Interviewer: The starting design is a nanobody against a BrnT family toxin from Aphanothecaceae.

The target: MQIGYDPQKNQKNIVERGLPFDNVIFLNWEQALIRIDDRKDYGEVRYNAFAIGEDGKAYSVTFTIRGDVVWIISFRRARDKERRLYEQRS

The nanobody: QVQLVESGGGLVQPGGRLRLSCAASGFYVPPWLWQWYRQSPGTERELVAAIIINSGEKDYGDSVKGRFTISRDNAKTTVYLEMNSLKPEDTATYYCSALWRIDFYWGRGTQVTVSS

Predicted structure:
């Protein structure tokens, strides 16, 4: 299994957020809330995942699928409202 | 061992229907994304349909919209592709794919042939 991403976006995310895109592999994908991102016509199908990390913190990942590669578009801490929605889903 | 096993392929006349199944085994929880792909000789693999297992959100390739339906069973261990109004152009090997955590899993494929 492979993840891919724009190296410049990854480097910016490391500097600005301390979040290497590779670290998405440590998220709890089994319990993630995943939706199709249809806010715009991106020319490809995009997904948004909300997931809890090993540190107990909540994260948001935007990604697409290119072949059998998960292509990371963004990776950030989740906003408070996103966390509340996730916690209410069970 | 985690496994995806497709079934339901076969020979059918134009205008006919088939229902494909993809059964998962060995996963602790259901894969969150399931997809059907197809491939004819000499072509690239084409996305046919996708479903996010918990929400039921679906997406379809343009060539099959309105004719094919992806669905899941209540236990979320089997995903189906209902194929209606089949055309010779739908002839292909159909593959089930699932994304569990961030790893892709593939079945071995099932042949669908649409011919008179």
């Amino acid at each position: 299994m492979q993840i891919g991403y724009d190296p410049q976006k990854n480097q910016k995310n490391i500097v600005e957020r301390g979040l290497p895109f590779d670290n998405v592999i440590f998220l709890n994908w089994e319990q993630a809330l995943i939706r199709i991102d249809d806010r715009k016509d991106y020319g490809e199908v995009r997904y948004n995942a909300f997931a809890i990390g090993e540190d107990g913190k909540a994260y948001s990942v935007t990604f697409t699928i290119r072949g059998d590669v998960v292509w990371i578009i963004s990776f950030r801490r989740a906003r408070d409202k996103e966390r509340r929605l996730y916690e209410q889903r069970s | 061992q985690v496994q995806l096993v497709e079934s339901g392929g076969g020979l059918v006349q134009p205008g006919g229907r088939l229902r494909l199944s993809c059964a998962a085994s060995g996963f602790y929880v259901p894969p969150w994304l399931w997809q059907w792909y197809r491939q004819s000789p000499g072509t690239e693999r084409e996305l046919v349909a996708a479903i996010i297992i918990n929400s039921g959100e679906k997406d379809y390739g343009d060539s099959v919209k309105g004719r094919f339906t992806i669905s899941r069973d209540n236990a979320k261990t089997t995903v189906y592709l209902e194929m209606n109004s089949l055309k010779p152009e739908d002839t292909a090997t159909y593959y089930c794919s699932a994304l569990w955590r961030i790893d892709f899993y593939w079945g071995r494929g099932t042949q669908v042939t649409v011919s008179s």

Numbering is sequential along each chain, not by an antibody scheme. How does it sit?

Designer: The binder's CDR1 meets target Glu30, Ile34, Tyr47 and Phe63, and CDR2 lies along the strand from Ile34 to Ile36. CDR3 covers a largely hydrophobic target patch including Met1, Ile25, Trp29, Ile65 and Val70. All structures and binding effects here are computed, not measured.

Interviewer: Take L33D, S55V and D103E. The binder's Leu33 rests on target Tyr47, Ser55 grazes Ile34, and Asp103 meets Met1. Upgrade or downgrade?

Designer: A predicted downgrade, with no reliable placement on the target. Burying a charge at 33 may be costly, but the substitutions can't be separated.

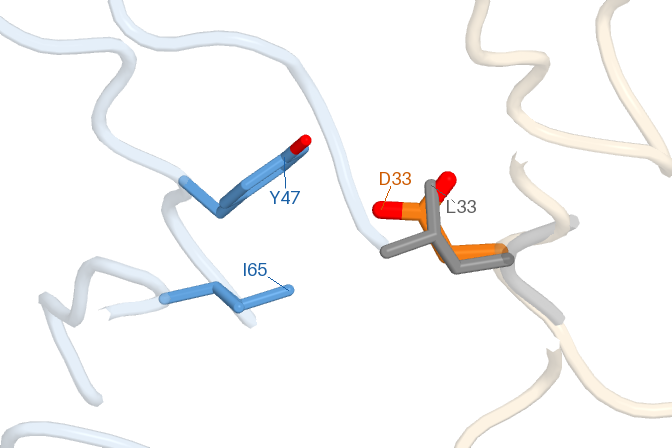
L33D near target Tyr47 and Ile65, overlaid on the earlier pose, with the old side chain gray, the new orange and target residues blue. These views use one predicted model apiece and draw its polar contacts as dashes; the text counts only contacts that most of the models share.

Interviewer: Now S55N with I102L. Binder Ser55 grazes Ile34, and Ile102 touches target Met1, Ile3, Ile25 and Trp29. Which binds tighter, this design or the start?

Designer: This one, as predicted, so it becomes the best design so far. Asn55 hydrogen-bonds to the target's Ile34 backbone, Leu102 nestles against Val24, Ile25, Trp29 and Val70, and binder Arg101 gains a salt bridge to Glu30. Either substitution could be responsible.

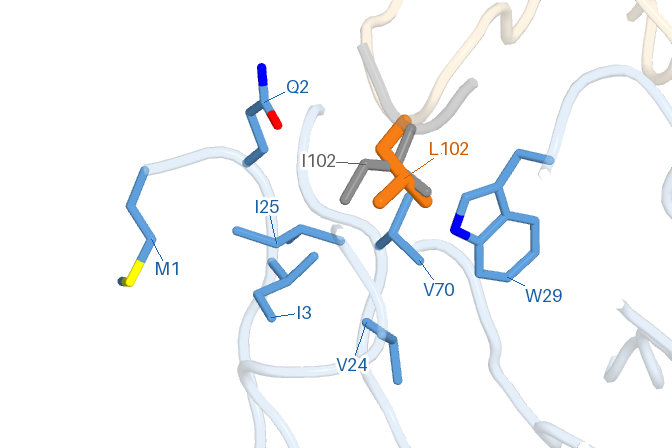
I102L among target Met1, Ile3, Val24, Ile25, Trp29 and Val70.

Interviewer: L99F and R101K change the binder's Leu99, beside target Val70, and Arg101, paired with Glu30. Keep or drop?

Designer: Drop them; predicted binding suffers badly, and no dependable pose emerges. Lysine preserves the charge, so I suspect crowding by the ring at 99.

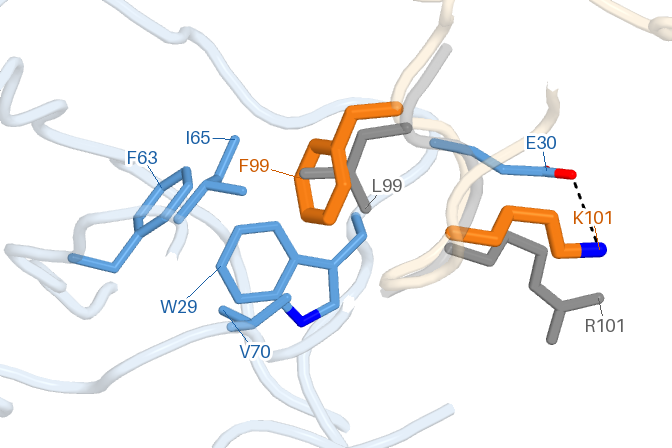
L99F and R101K near target Trp29, Glu30, Phe63, Ile65 and Val70.

Interviewer: R101G removes the binder side chain that forms that salt bridge to Glu30. A better or worse binder?

Designer: Better, by prediction, and we carry it forward. Gly101 only brushes target Trp29, and binder Trp32 loses its contact there. The contacts don't explain the gain; perhaps glycine lets the loop bend more comfortably.

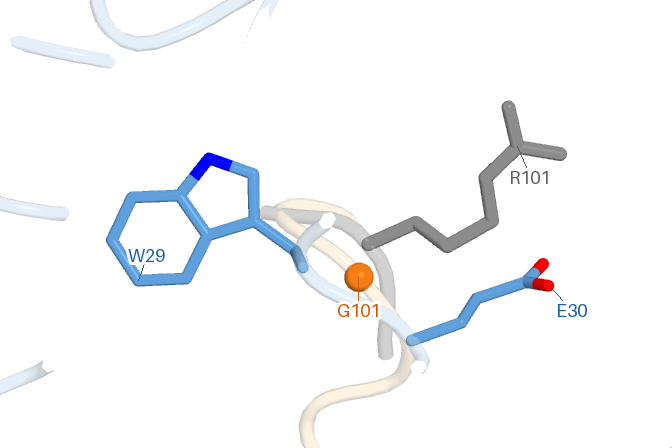
R101G beside target Trp29 and Glu30.

Interviewer: The binder's Leu102 now sits among target Met1, Ile25, Trp29 and Val70. Does L102F hurt or help?

Designer: It hurts predicted binding greatly, leaving the docking uncertain. The pocket is hydrophobic, but probably too tight for a rigid ring.

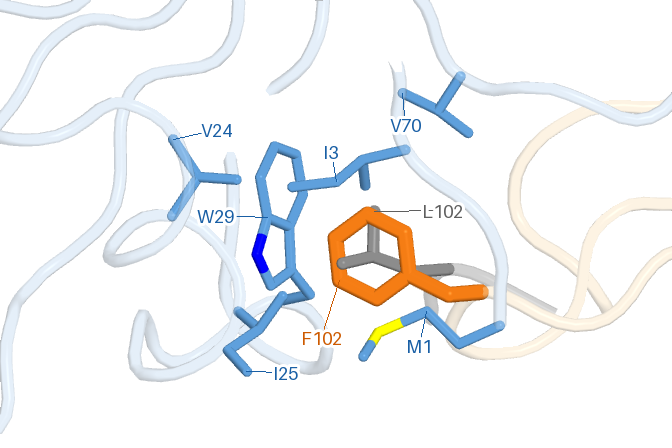
L102F among target Met1, Ile25, Trp29 and Val70.

Interviewer: Next, I52L with L99F. Binder Ile52 touches target Ile34, Arg35, Ile36 and Tyr47, while Leu99 skims Ile65 and Val70. Stickier?

Designer: No, predicted to be far less sticky, with no trustworthy pose. Phe99 is again a suspect, though leucine's different branching could also fit poorly at 52.

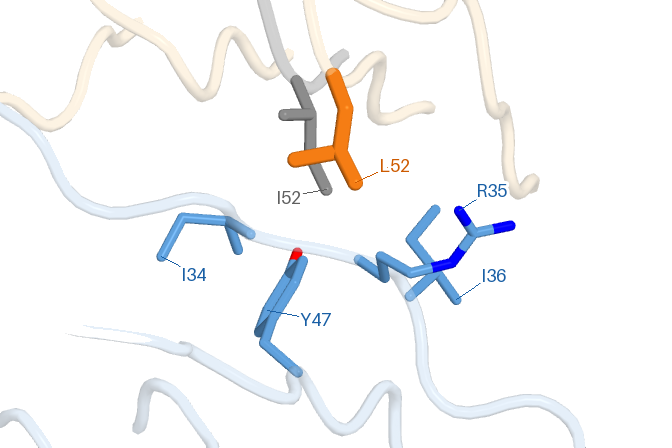
I52L beside target Ile34, Arg35, Ile36 and Tyr47.

Interviewer: Is L99D alone, at that lightly touching leucine, an upgrade or a downgrade?

Designer: A large predicted downgrade, again without a credible placement. Aspartate would probably shed water beside target Ile65 and Val70 with no partner for its charge.

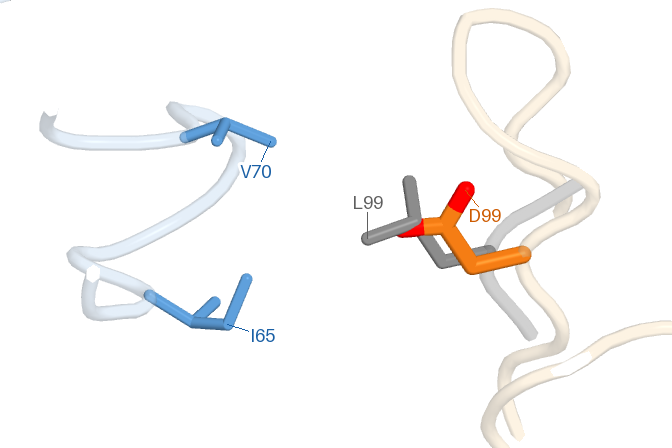
L99D, overlaid on the earlier pose, near target Ile65 and Val70.

Interviewer: Consider W32Y with L33G. Binder Trp32 lies against target Ile34, Tyr47 and Phe63, and Leu33 against Tyr47. Which binds tighter, this or the best design so far?

Designer: The best design so far, by a wide predicted margin. Tyr32 retains Ile34 and Phe63, but Gly33 holds nothing. Despite new contacts at target Val45 and Tyr47, binder Asn55 loses its hydrogen bond. Emptying position 33 may unseat the interface.

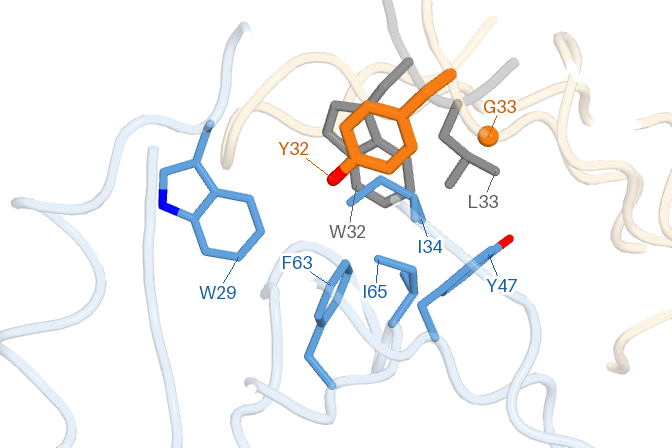
W32Y and L33G near target Trp29, Ile34, Tyr47 and Phe63.

Interviewer: What about L33I and W100H? Binder Leu33 rests on Tyr47, and Trp100 grazes target Glu30. Keep or drop?

Designer: Keep them; predicted binding improves. Ile33 reaches target Phe63 and Ile65 as well as Tyr47, while His100 still only grazes Glu30. Binder Trp32, Gln35 and Leu47 gain contacts too. Fuller packing at 33 is the likelier cause, though it isn't isolated.

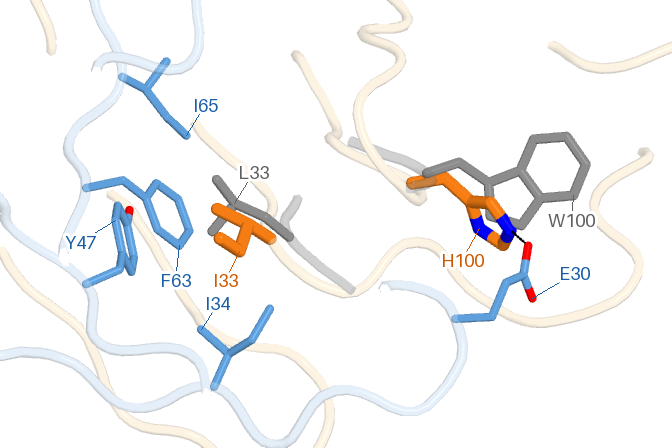
L33I and W100H near target Glu30, Tyr47, Phe63 and Ile65.

Interviewer: Now L99R with F104V. Binder Leu99 touches target Val70, and Phe104 spans Ile65, Asp68, Val69 and Val70. Better or worse?

Designer: Much worse, the prediction says. Arg99 meets Ile65 and hydrogen-bonds to the target's Gly67 backbone, while Val104 retains only Asp68. That bond may not repay putting a charge against a greasy surface.

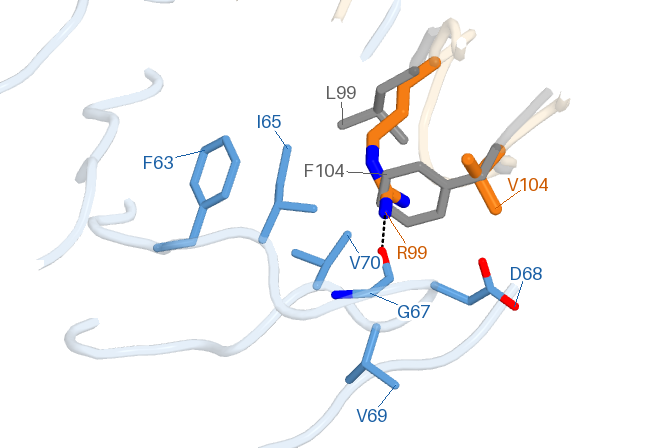
L99R and F104V near target Ile65, Gly67, Asp68 and Val70.

Interviewer: I52V shortens the binder residue lying on target Ile34, Arg35, Ile36 and Tyr47. Does it hurt or help?

Designer: Neither, in the prediction, so Ile52 stays. Valine loses Arg35 but keeps the others, suggesting that the hydrophobic contacts matter most here.

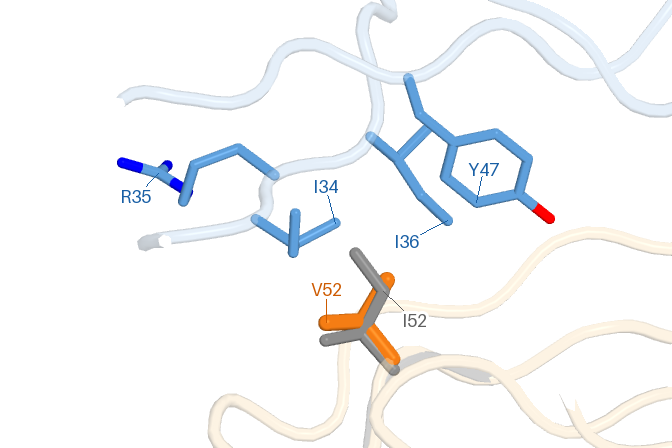
I52V beside target Ile34, Arg35, Ile36 and Tyr47.

Interviewer: Take A50V, L99I and L102I. Binder Ala50 skims target Tyr47, Leu99 touches Val70, and Leu102 meets Met1, Ile3, Ile25, Trp29 and Val70. Stickier?

Designer: No, less sticky by prediction. Val50 makes only glancing contacts, Ile99 shifts to target Ile65, and Ile102 loses Ile3 and Ile25. Binder Ile33, Gln35 and Ile52 lose contacts too. Branching close to the backbone may spoil the fit.

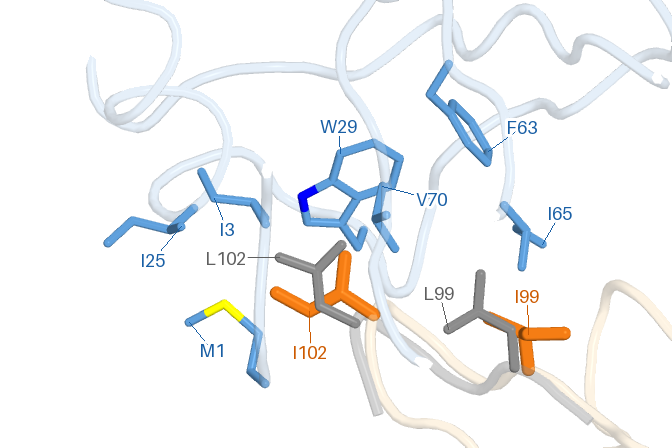
L99I and L102I near target Ile3, Ile25, Ile65 and Val70.

Interviewer: Next, E57S with D103M. Binder Glu57 forms a salt bridge to target Arg35 and a hydrogen bond to Ile36's backbone; Asp103 brushes Met1. Upgrade or downgrade?

Designer: A predicted downgrade. Ser57 touches Ile36 but loses both polar links, and Met103 leaning on target Met1 apparently doesn't compensate.

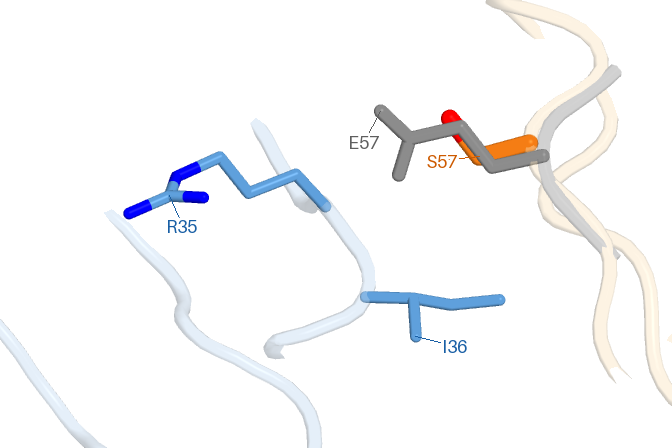
E57S beside target Arg35 and Ile36.

Interviewer: Now W32S, N54G and E57D. Binder Trp32 touches target Trp29 and Ile34, Asn54 has no lasting contact, and Glu57 holds Arg35 and Ile36. Which binds tighter, this or the best design so far?

Designer: This design is predicted to, and it takes over. Asp57 preserves both polar links, Ser32 just skims Ile34, and Gly54 stays clear. The large ring at 32 seems dispensable, but the contacts don't explain the gain.

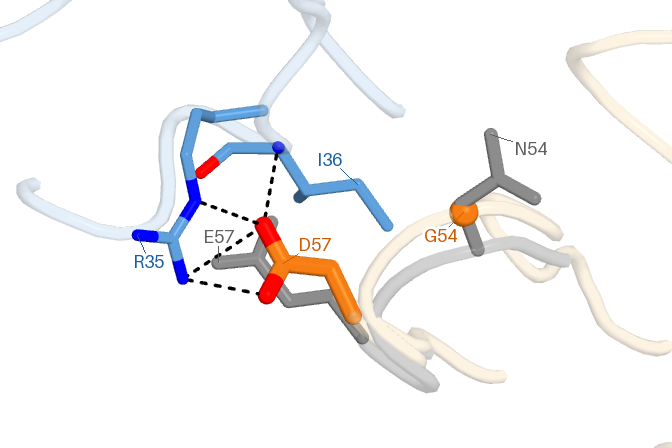
E57D and N54G near target Arg35 and Ile36.

Interviewer: Then I33Y and H100Y. Binder Ile33 sits among target Ile34, Tyr47, Phe63 and Ile65, and His100 grazes Glu30. Keep or drop?

Designer: Drop them; predicted binding falls steeply. Tyr33 hydrogen-bonds to Tyr47 but loses Ile34 and Phe63, Tyr100 leans on Glu30, and binder Asp57 loses its salt bridge. The added bulk may shift the binder.

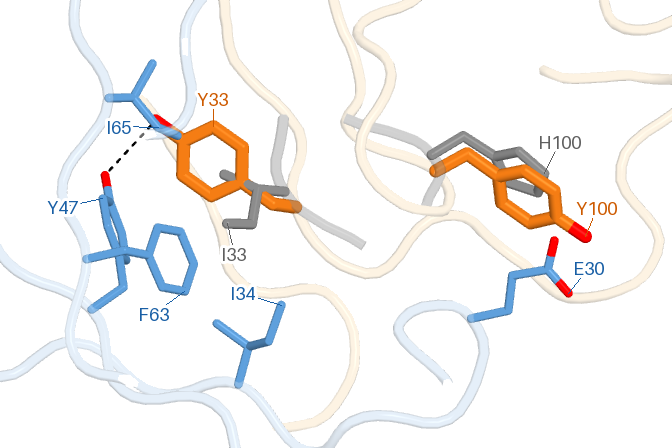
I33Y and H100Y near target Glu30, Ile34, Tyr47 and Phe63.

Interviewer: Consider D57N, L99N and L102R. Binder Asp57 holds target Arg35 and Ile36, Leu99 skims Val70, and Leu102 touches Met1, Ile25, Trp29 and Val70. Better or worse?

Designer: Predicted to be far worse, with no convincing pose. The design removes Arg35's charged partner and puts polar groups against hydrophobic surfaces; any of these could contribute.

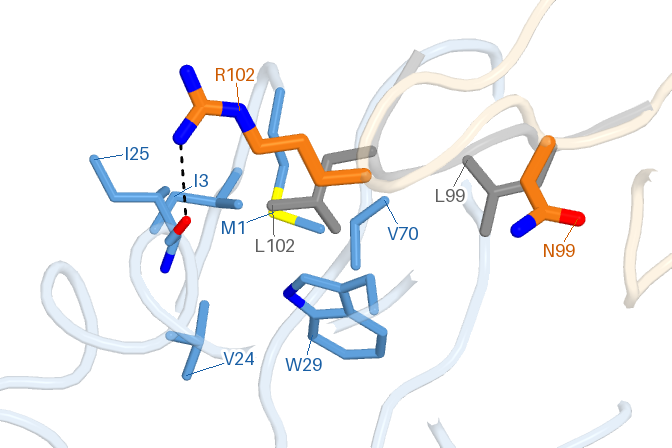
L102R and L99N near target Met1, Ile25, Trp29 and Val70.

Interviewer: Does L102G, removing that leucine's side chain from the same target pocket, hurt or help?

Designer: It hurts predicted binding. Gly102 only brushes Met1, presumably leaving the pocket empty. That costs less than phenylalanine's apparent overfilling did.

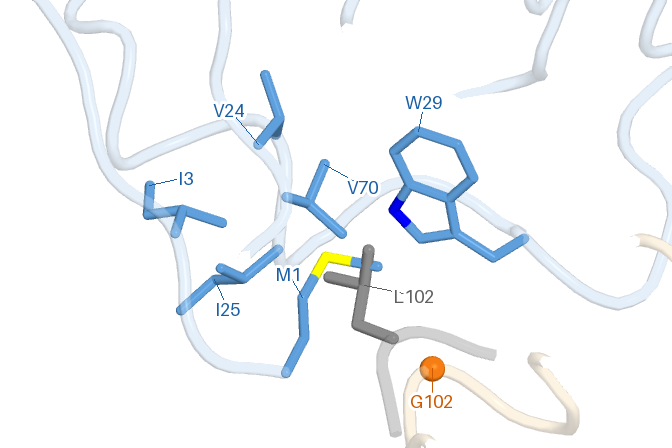
L102G among target Met1, Ile25, Trp29 and Val70.

Interviewer: And F104V alone, where binder Phe104 spans target Ile65, Asp68, Val69 and Val70. Stickier?

Designer: Yes, predicted to be stickier, so it stays. Val104 keeps Ile65 and Asp68, binder Leu99 settles against target Phe63 and Ile65, and binder Gln35 hydrogen-bonds to Tyr47. The smaller side chain may let its neighbours seat better. This also points to L99R as the problem in the earlier pairing.

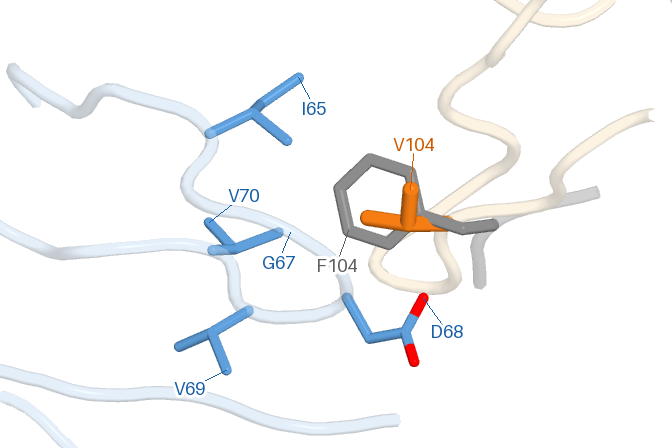
F104V near target Ile65, Asp68, Val69 and Val70.

Interviewer: Which design is best overall?

Designer: That one, with a confidently modelled interface and far better predicted binding than the start. It carries W32S, L33I, N54G, S55N, E57D, W100H, R101G, I102L and F104V.

Its sequence: QVQLVESGGGLVQPGGRLRLSCAASGFYVPPSIWQWYRQSPGTERELVAAIIIGNGDKDYGDSVKGRFTISRDNAKTTVYLEMNSLKPEDTATYYCSALHGLDVYWGRGTQVTVSS

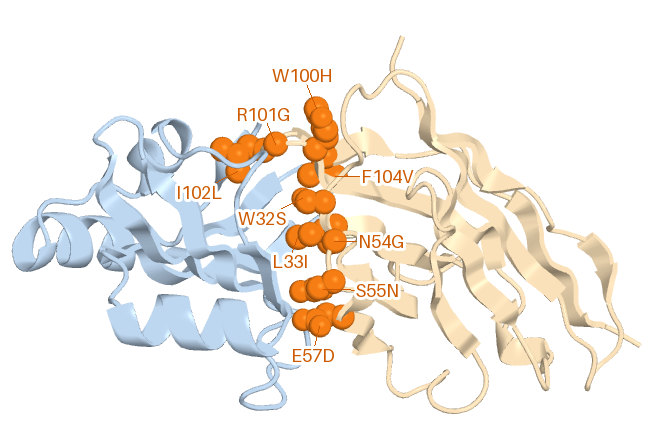
The final complex, with the target pale blue, the binder pale orange and side chains that differ from the start as orange spheres.

Interviewer: What does this target want from a binder?

Designer: The predictions favor medium-sized aliphatic side chains on its hydrophobic surfaces. That means leucine at binder position 102 for the pocket around target Ile25 and Trp29, leucine at 99 and isoleucine at 33 against Phe63 and Ile65, isoleucine or valine at 52, and valine at 104 alongside Leu99.

Along the target's strand, they favor asparagine at binder position 55, bonding to Ile34's backbone, and an acid at 57 near Arg35 and Ile36, although the final model doesn't retain that salt bridge. Small residues suit 32 and 101.

They disfavor rings or charges at 33, 99 and 102, and glycine at 33 or 102, though much of that evidence comes from combined substitutions. Fit appears to matter more than extra bulk or an extra polar bond.